# Mutating a minibinder against an ArnR1-like winged helix protein

The target was the ArnR1-like winged helix-turn-helix domain-containing protein from Candidatus Aenigmatarchaeota archaeon.

Target sequence: MSRIPKESIYILRKLYTWNRIGNKYINVHYVFRAFPKRLRNKKLFKEWVNELVKLELVLLHKNGECISLNKHKLGEIESLIYS

Starting binder: NRLAEENREILKRLLREAAQDEEAAQEVVRYVREAFAEVAREEGENPARYLSPDAFSGSPSELAAIMLQEVEDMGDGSEDLDAYARIVTAGLAQ

Co-folded model of the target and the binder:
């Protein structure tokens, strides 16, 4: 299994603890603002989100403006968050 | 700073109440979203992303619970928390 960056896991953790699962979405910029200032890089953040979408762990809503966790992958998500 | 500490405690109390009371949540959440938007504008981001009705699926009290968790996660050293708390308490004082 490929190693997922810590920052991508942070995105999963925020969405998980915010209960943003399935059709319960939030604008991606709320997650961006939750990063510590030293980690707020728009280009890297977009890459981290895109990787999670490619892995089917995160879903896009509202023409890509909003995200949520894929409810069918919660087992894998929980494993990543708590490992 | 004593004023910043008071503002943080007021914001946390408002969010705790809003998370339990949908009527209280509507006004509190509006001010918190405006605070996010103001800080975002100051940093050169598009503030409309925080204010759009489509930015969040769920009730105002649900968003208040998320905002409370975020405020608690930021901790008492956070410049963002101090800014949010200042803006919200100033807005509600009017």
């Amino acid at each position: 299994m490929s190693r997922i960056p810590k920052e991508s896991i942070y995105i999963l953790r925020k969405l998980y603890t915010w209960n943003r699962i399935g059709n319960k979405y939030i604008n991606v910029h709320y997650v961006f603002r939750a990063f510590p200032k030293r980690l707020r890089n728009k280009k890297l953040f977009k890459e981290w989100v895109n990787e999670l979408v490619k892995l089917e762990l995160v879903l896009l809503h509202k023409n890509g403006e909003c995200i949520s966790l894929n409810k069918h992958k919660l087992g894998e998500i929980e494993s990543l968050i708590y490992s | 700073n004593r004023l910043a500490e008071e503002n943080r405690e007021i914001l946390k109390r408002l969010l705790r109440e809003a998370a339990q009371d949908e009527e209280a949540a509507q006004e509190v959440v509006r001010y918190v979203r405006e605070a996010f938007a103001e800080v975002a504008r100051e940093e050169g981001e598009n503030p409309a992303r925080y204010l759009s009705p489509d930015a969040f699926s769920g009730s105002p009290s649900e968003l208040a619970a998320i905002m409370l968790q975020e405020v608690e996660d930021m901790g008492d050293g956070s410049e963002d928390l101090d800014a949010y708390a200042r803006i919200v308490t100033a807005g509600l004082a009017q």

All structures and outcomes here are model predictions, not experimental measurements.

## Trial 1

The binder mutations were R to E at position 49, I to Y at 66 and D to P at 80. By the model's reckoning, the variant bound far more weakly than the starting sequence. It could not be placed reliably. Binder I66 had rested against target W18 and R20, and binder D80 had paired with target R33, K37 and R40, so crowding and lost charge were both plausible causes.

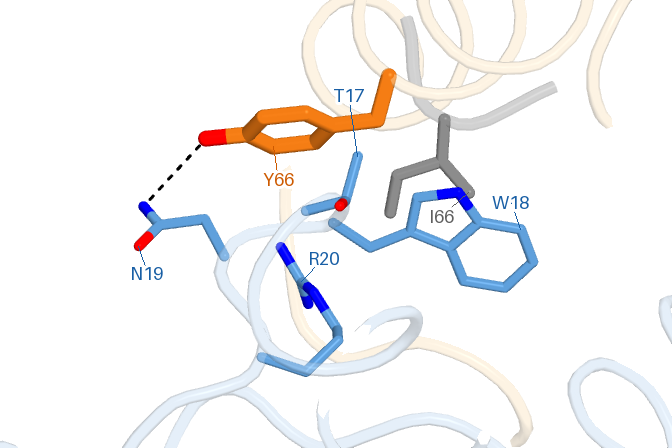
I to Y at position 66, with the old side chain gray, the new orange, and target T17, W18, N19 and R20 blue. The close-ups each come from a single predicted structure, whose polar contacts are dashed; the text follows the consensus of the predictions, so the two can differ.

## Trial 2

Changing V to D at position 39, S to V at 57 and E to D at 62 appeared to compromise predicted binding severely. No dependable complex emerged. Valine lacks the hydroxyl that binder S57 had offered the target backbone at N23 and Y25, and a shorter acid at 62 may have fallen short of target K24.

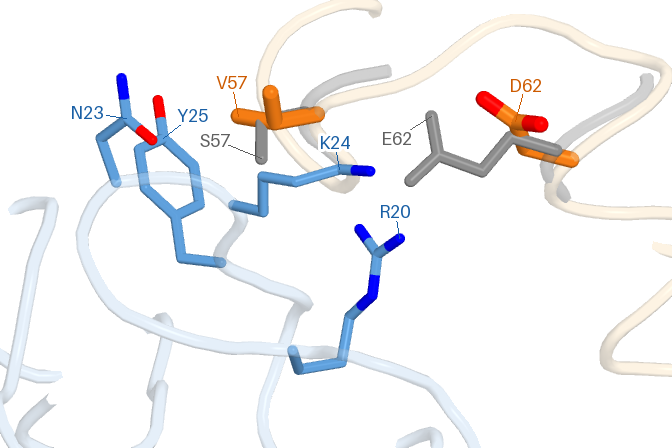
S to V at position 57 and E to D at 62, beside target R20, N23, K24 and Y25.

## Trial 3

With L to Y at position 51, A to L at 55 and D to Q at 73, modelled recognition of the target was better. This became the parent sequence. Binder L55 kept alanine's backbone hydrogen bond to target N27 while settling against target N27, K62, E65 and C66, and binder Y51 newly reached target H29 and Y30. The added packing probably outweighed trading a salt bridge for a hydrogen bond between position 73 and target K14.

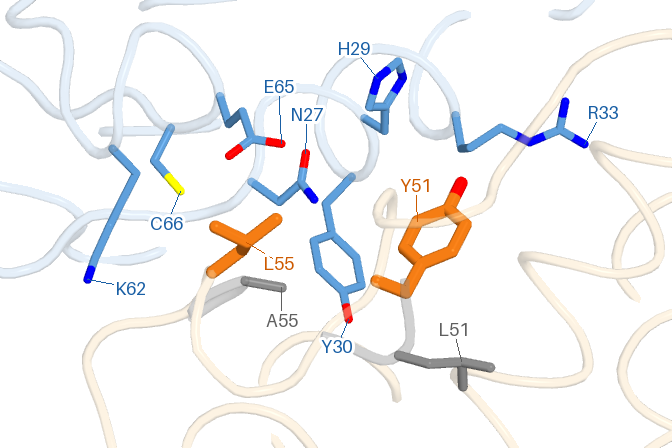
A to L at position 55 and L to Y at 51, with target N27, H29, Y30, K62, E65 and C66.

## Trial 4

Next came N to E at position 46, P to D at 47 and Q to E at 69: computed binding deteriorated versus the parent sequence. Positions 46 and 47 made no lasting target contact before or after. Binder E69 gained a salt bridge to target K14 while binder E70 lost its own, suggesting that the adjacent acids competed.

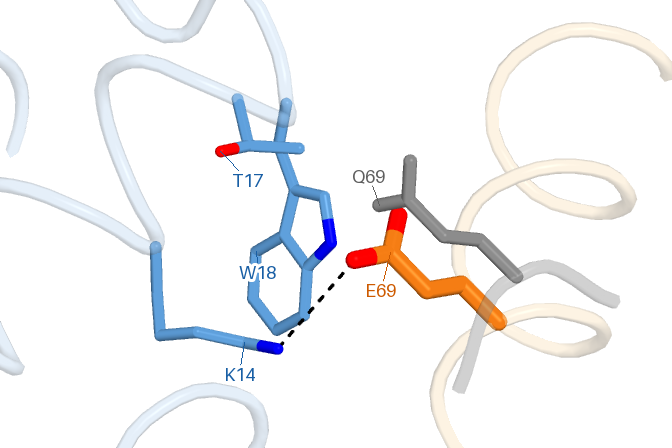
Q to E at position 69, near target K14, T17 and W18.

## Trial 5

The model judged the variant with F to M at position 36, E to M at 70 and D to E at 80 a stronger binder, and it became the parent sequence. Binder M70 gave up the salt bridge to target K14 and lay against target W18, Y30 and R33, whose rings and aliphatic stem should suit a flexible hydrophobe. Binder M36 still touched target Y30, and binder E80 preserved the pairing with target R33 and R40.

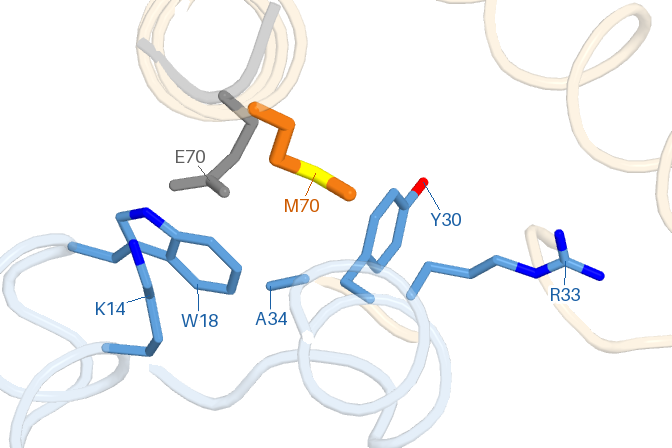
E to M at position 70, among target K14, W18, Y30, R33 and A34.

## Trial 6

Mutating D to S at position 54, F to Y at 56 and M to W at 70 appeared neutral in the prediction, so the parent sequence stayed. Binder W70 exchanged methionine's partners for target A34, binder Y56 kept target I26 but lost R20, and position 54 remained peripheral. New contacts elsewhere, including binder M36 against target R33, may have compensated.

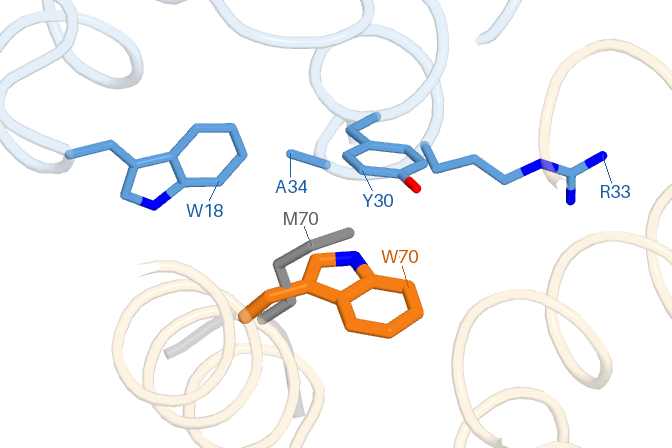
M to W at position 70, with target W18, Y30, R33 and A34.

## Trial 7

In the variant with E to P at position 45, F to M at 56 and S to Y at 57, predicted recognition was far poorer. The model found no convincing arrangement. Binder E45 had formed salt bridges with target R33 and K42, which proline cannot do, and the other mutations may have disturbed the loop running along target Y25 and I26.

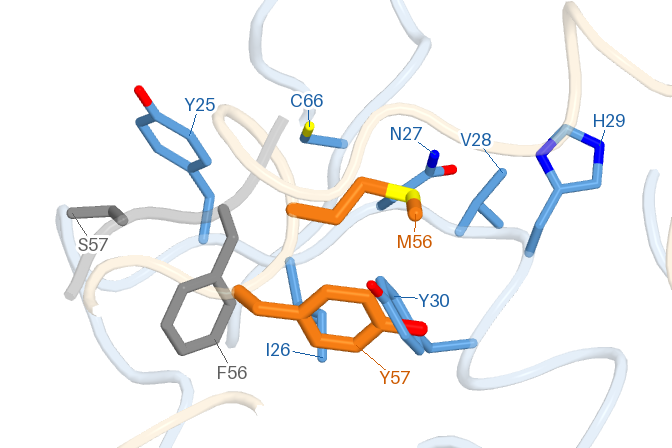
S to Y at position 57 and F to M at 56, overlaid on the parent's pose near target Y25, I26 and N27.

## Trial 8

This trial combined A to Q at position 40, R to K at 49 and S to Y at 57: modelled binding deteriorated sharply. There was no trustworthy pose to inspect. Binder A40 had only grazed target R33, and lysine retained the charge that binder R49 had presented to target E65. That left the recurring tyrosine as a suspect, though it was never tested alone.

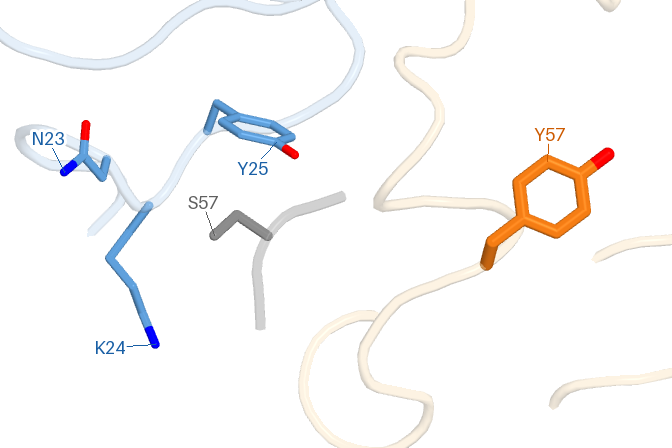
S to Y at position 57, overlaid on the parent's pose beside target N23, K24 and Y25.

## Trial 9

By the model's estimate, E to M at position 45, Y to F at 51 and D to W at 54 made a much weaker binder than the parent sequence. Its placement was uncertain. Removing the acid facing target R33 and K42 may again have hurt, as might a bulky tryptophan near target Y25 and K62.

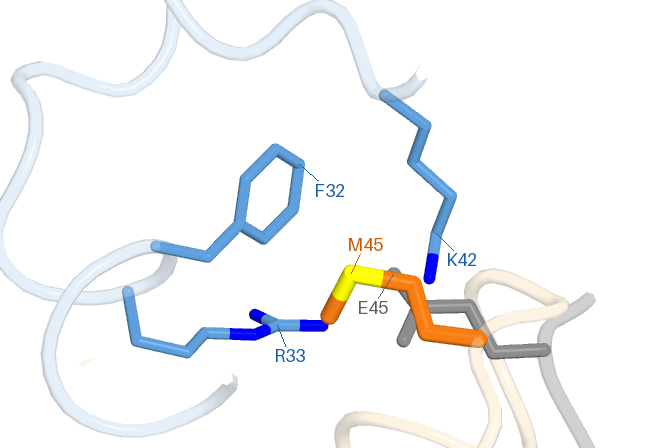
E to M at position 45, superimposed on the parent's pose with target F32, R33 and K42.

## Trial 10

Changing E to R at position 43, I to L at 66 and E to D at 80 appeared to compromise computed binding badly. No reliable complex resulted. Aspartate at 80 had served in earlier parents, so likelier causes were repulsion from target R33, formerly paired with binder E43, or leucine's different shape against target W18, R20 and I26.

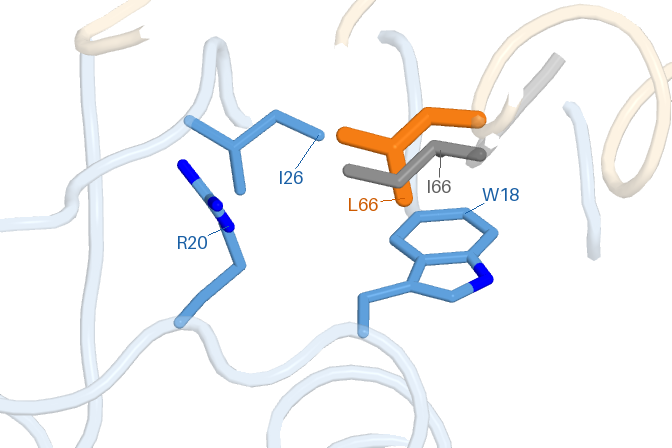
I to L at position 66, against target W18, R20 and I26.

## Trial 11

With Y to M at position 50, I to V at 66 and E to K at 80, predicted recognition was much poorer. The model could not dock the variant with confidence. Lysine reversed the charge facing target R33 and R40, presumably repelling them, while the other mutations removed a ring beside target H29 and shortened the side chain against target W18.

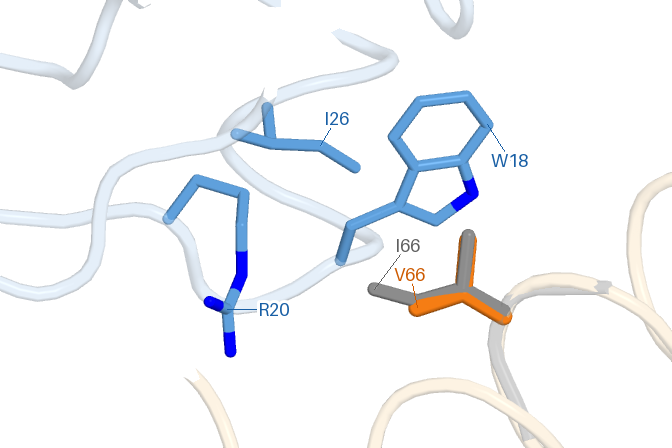
I to V at position 66, laid onto the parent's pose with target W18, R20 and I26.

## Trial 12

The mutations were E to D at position 43, F to Y at 56 and S to M at 57: computed binding held roughly steady, and the parent sequence was kept. Binder D43 still paired with target R33, and binder Y56 retained target I26. Binder M57 lost the hydrogen bond to target N23 but kept its backbone bonds to target R20 and Y25, suggesting that the main chain mattered more here than serine's hydroxyl.

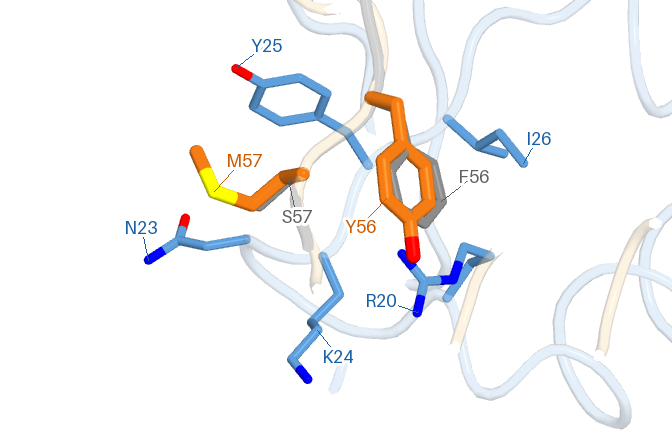
S to M at position 57 and F to Y at 56, along target R20, N23, K24, Y25 and I26.

## Trial 13

The variant with R to P at position 33, Q to F at 73 and E to A at 80 was, by the model's reckoning, a far weaker binder. Binder F73 lost the hydrogen bonds to target Y10, K14 and A34, and binder A80 lost the salt bridges to target R33 and R40. The proline may also have distorted the binder's second helix.

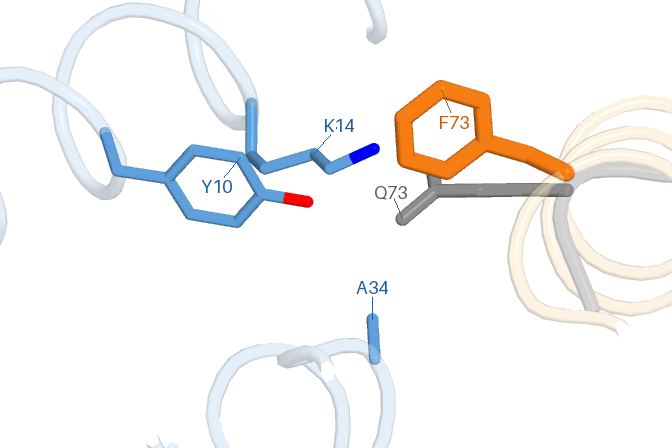
Q to F at position 73, near target Y10, K14 and A34.

## Trial 14

Mutating N to Q at position 1, M to F at 67 and Q to E at 69 appeared to boost predicted binding, giving a new parent sequence. Position 1 made no stable target contact. Binder F67 leaned on target Y30, which methionine had only brushed, and binder E69 added a salt bridge to target K14 while still hydrogen bonding to target W18. Unlike in trial 4, it had no rival acid at 70, which may explain the different outcome.

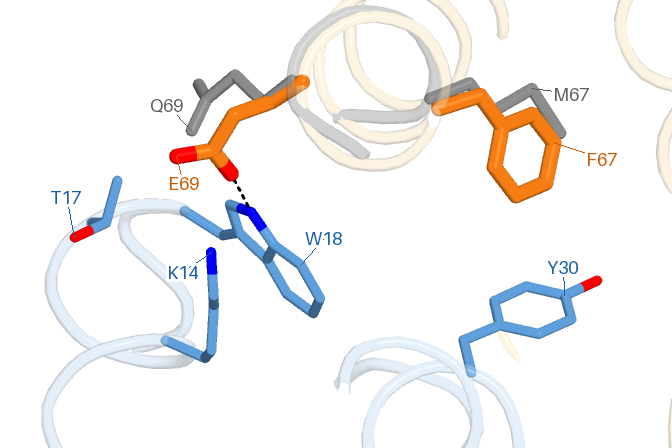
Q to E at position 69 and M to F at 67, with target K14, T17, W18 and Y30.

## Trial 15

With Y to R at position 50, E to Q at 62 and F to I at 67, modelled recognition was far poorer. The pose shifted. Binder R50 lost tyrosine's packing against target Y30 and R33 and brought a probably unfavorable positive charge near target R33 and K42. Binder Q62 lost the salt bridges to target R20 and K24, although binder I67 still met target Y30.

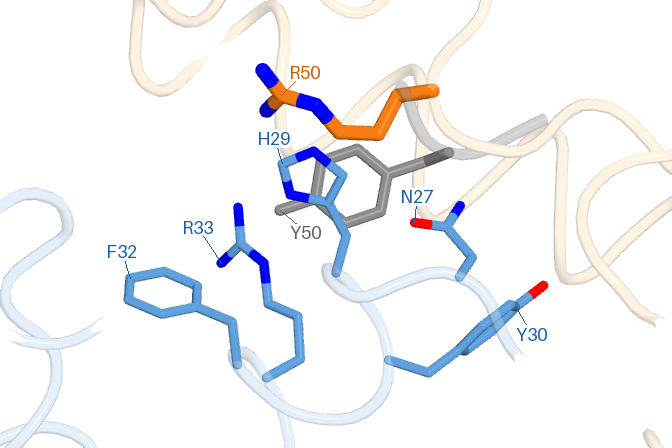
Y to R at position 50, beside target N27, H29, Y30, F32 and R33.

## Trial 16

Here the mutations were E to Q at position 43, E to I at 45 and F to E at 56: predicted binding deteriorated greatly versus the parent sequence. The binder adopted a different pose, with its I45 against target Y16 and its E56 paired with target K14. Losing both the acids facing target R33 and the ring against target I26 probably undermined the original arrangement.

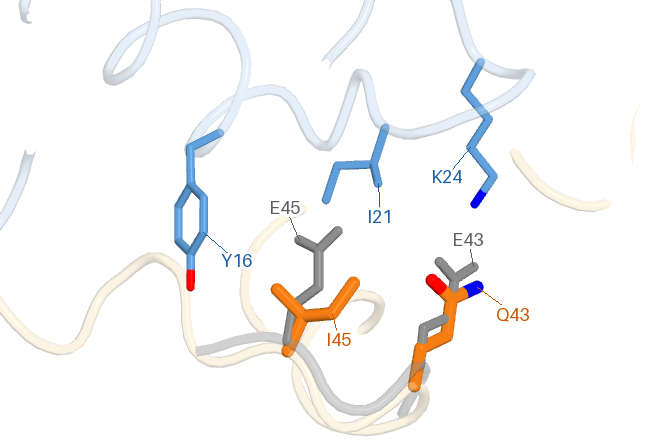
E to I at position 45 and E to Q at 43, with the old binder laid onto the new pose near target Y16, I21 and K24.

## The final design and what this target wants

The best design came from trial 14 and also carried the mutations of trials 3 and 5. It was predicted to bind far better than the start, with a confidently modelled interface.

Final binder: QRLAEENREILKRLLREAAQDEEAAQEVVRYVREAMAEVAREEGENPARYYSPDLFSGSPSELAAIFLEMVEQMGDGSEELDAYARIVTAGLAQ

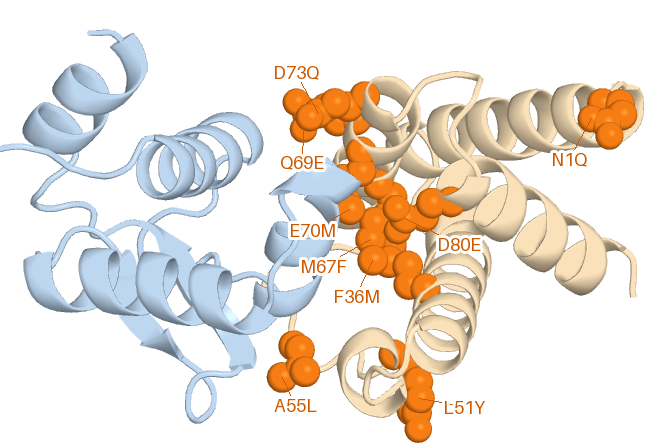
The whole final complex, with the target pale blue, the binder pale orange and side chains that differ from the start as orange spheres.

Because mutations came in groups, preferences at single positions are inferences. The predictions favor acids facing this basic target: binder positions 43, 45 and 80 around target R33, K37, R40 and K42, position 62 at target R20 and K24, and position 69 at target K14, with a hydrogen-bonding glutamine nearby at 73.

Between these charges, they favor hydrophobic packing: binder M36, Y50, L63 and F67 around target Y30, and binder I66 and M70 against target W18. The binder loop at 55 to 57 fared best with its backbone bonded to target R20, Y25 and N27, carrying leucine at 55, an aromatic ring at 56, and serine or methionine at 57.

The predictions argue against positive charge at binder positions 43, 50 or 80, removing the acid at 45 or 80, adjacent acids at 69 and 70, and valine or tyrosine at 57. Every replacement of binder I66 also fared badly, although each came with a mutation at 80.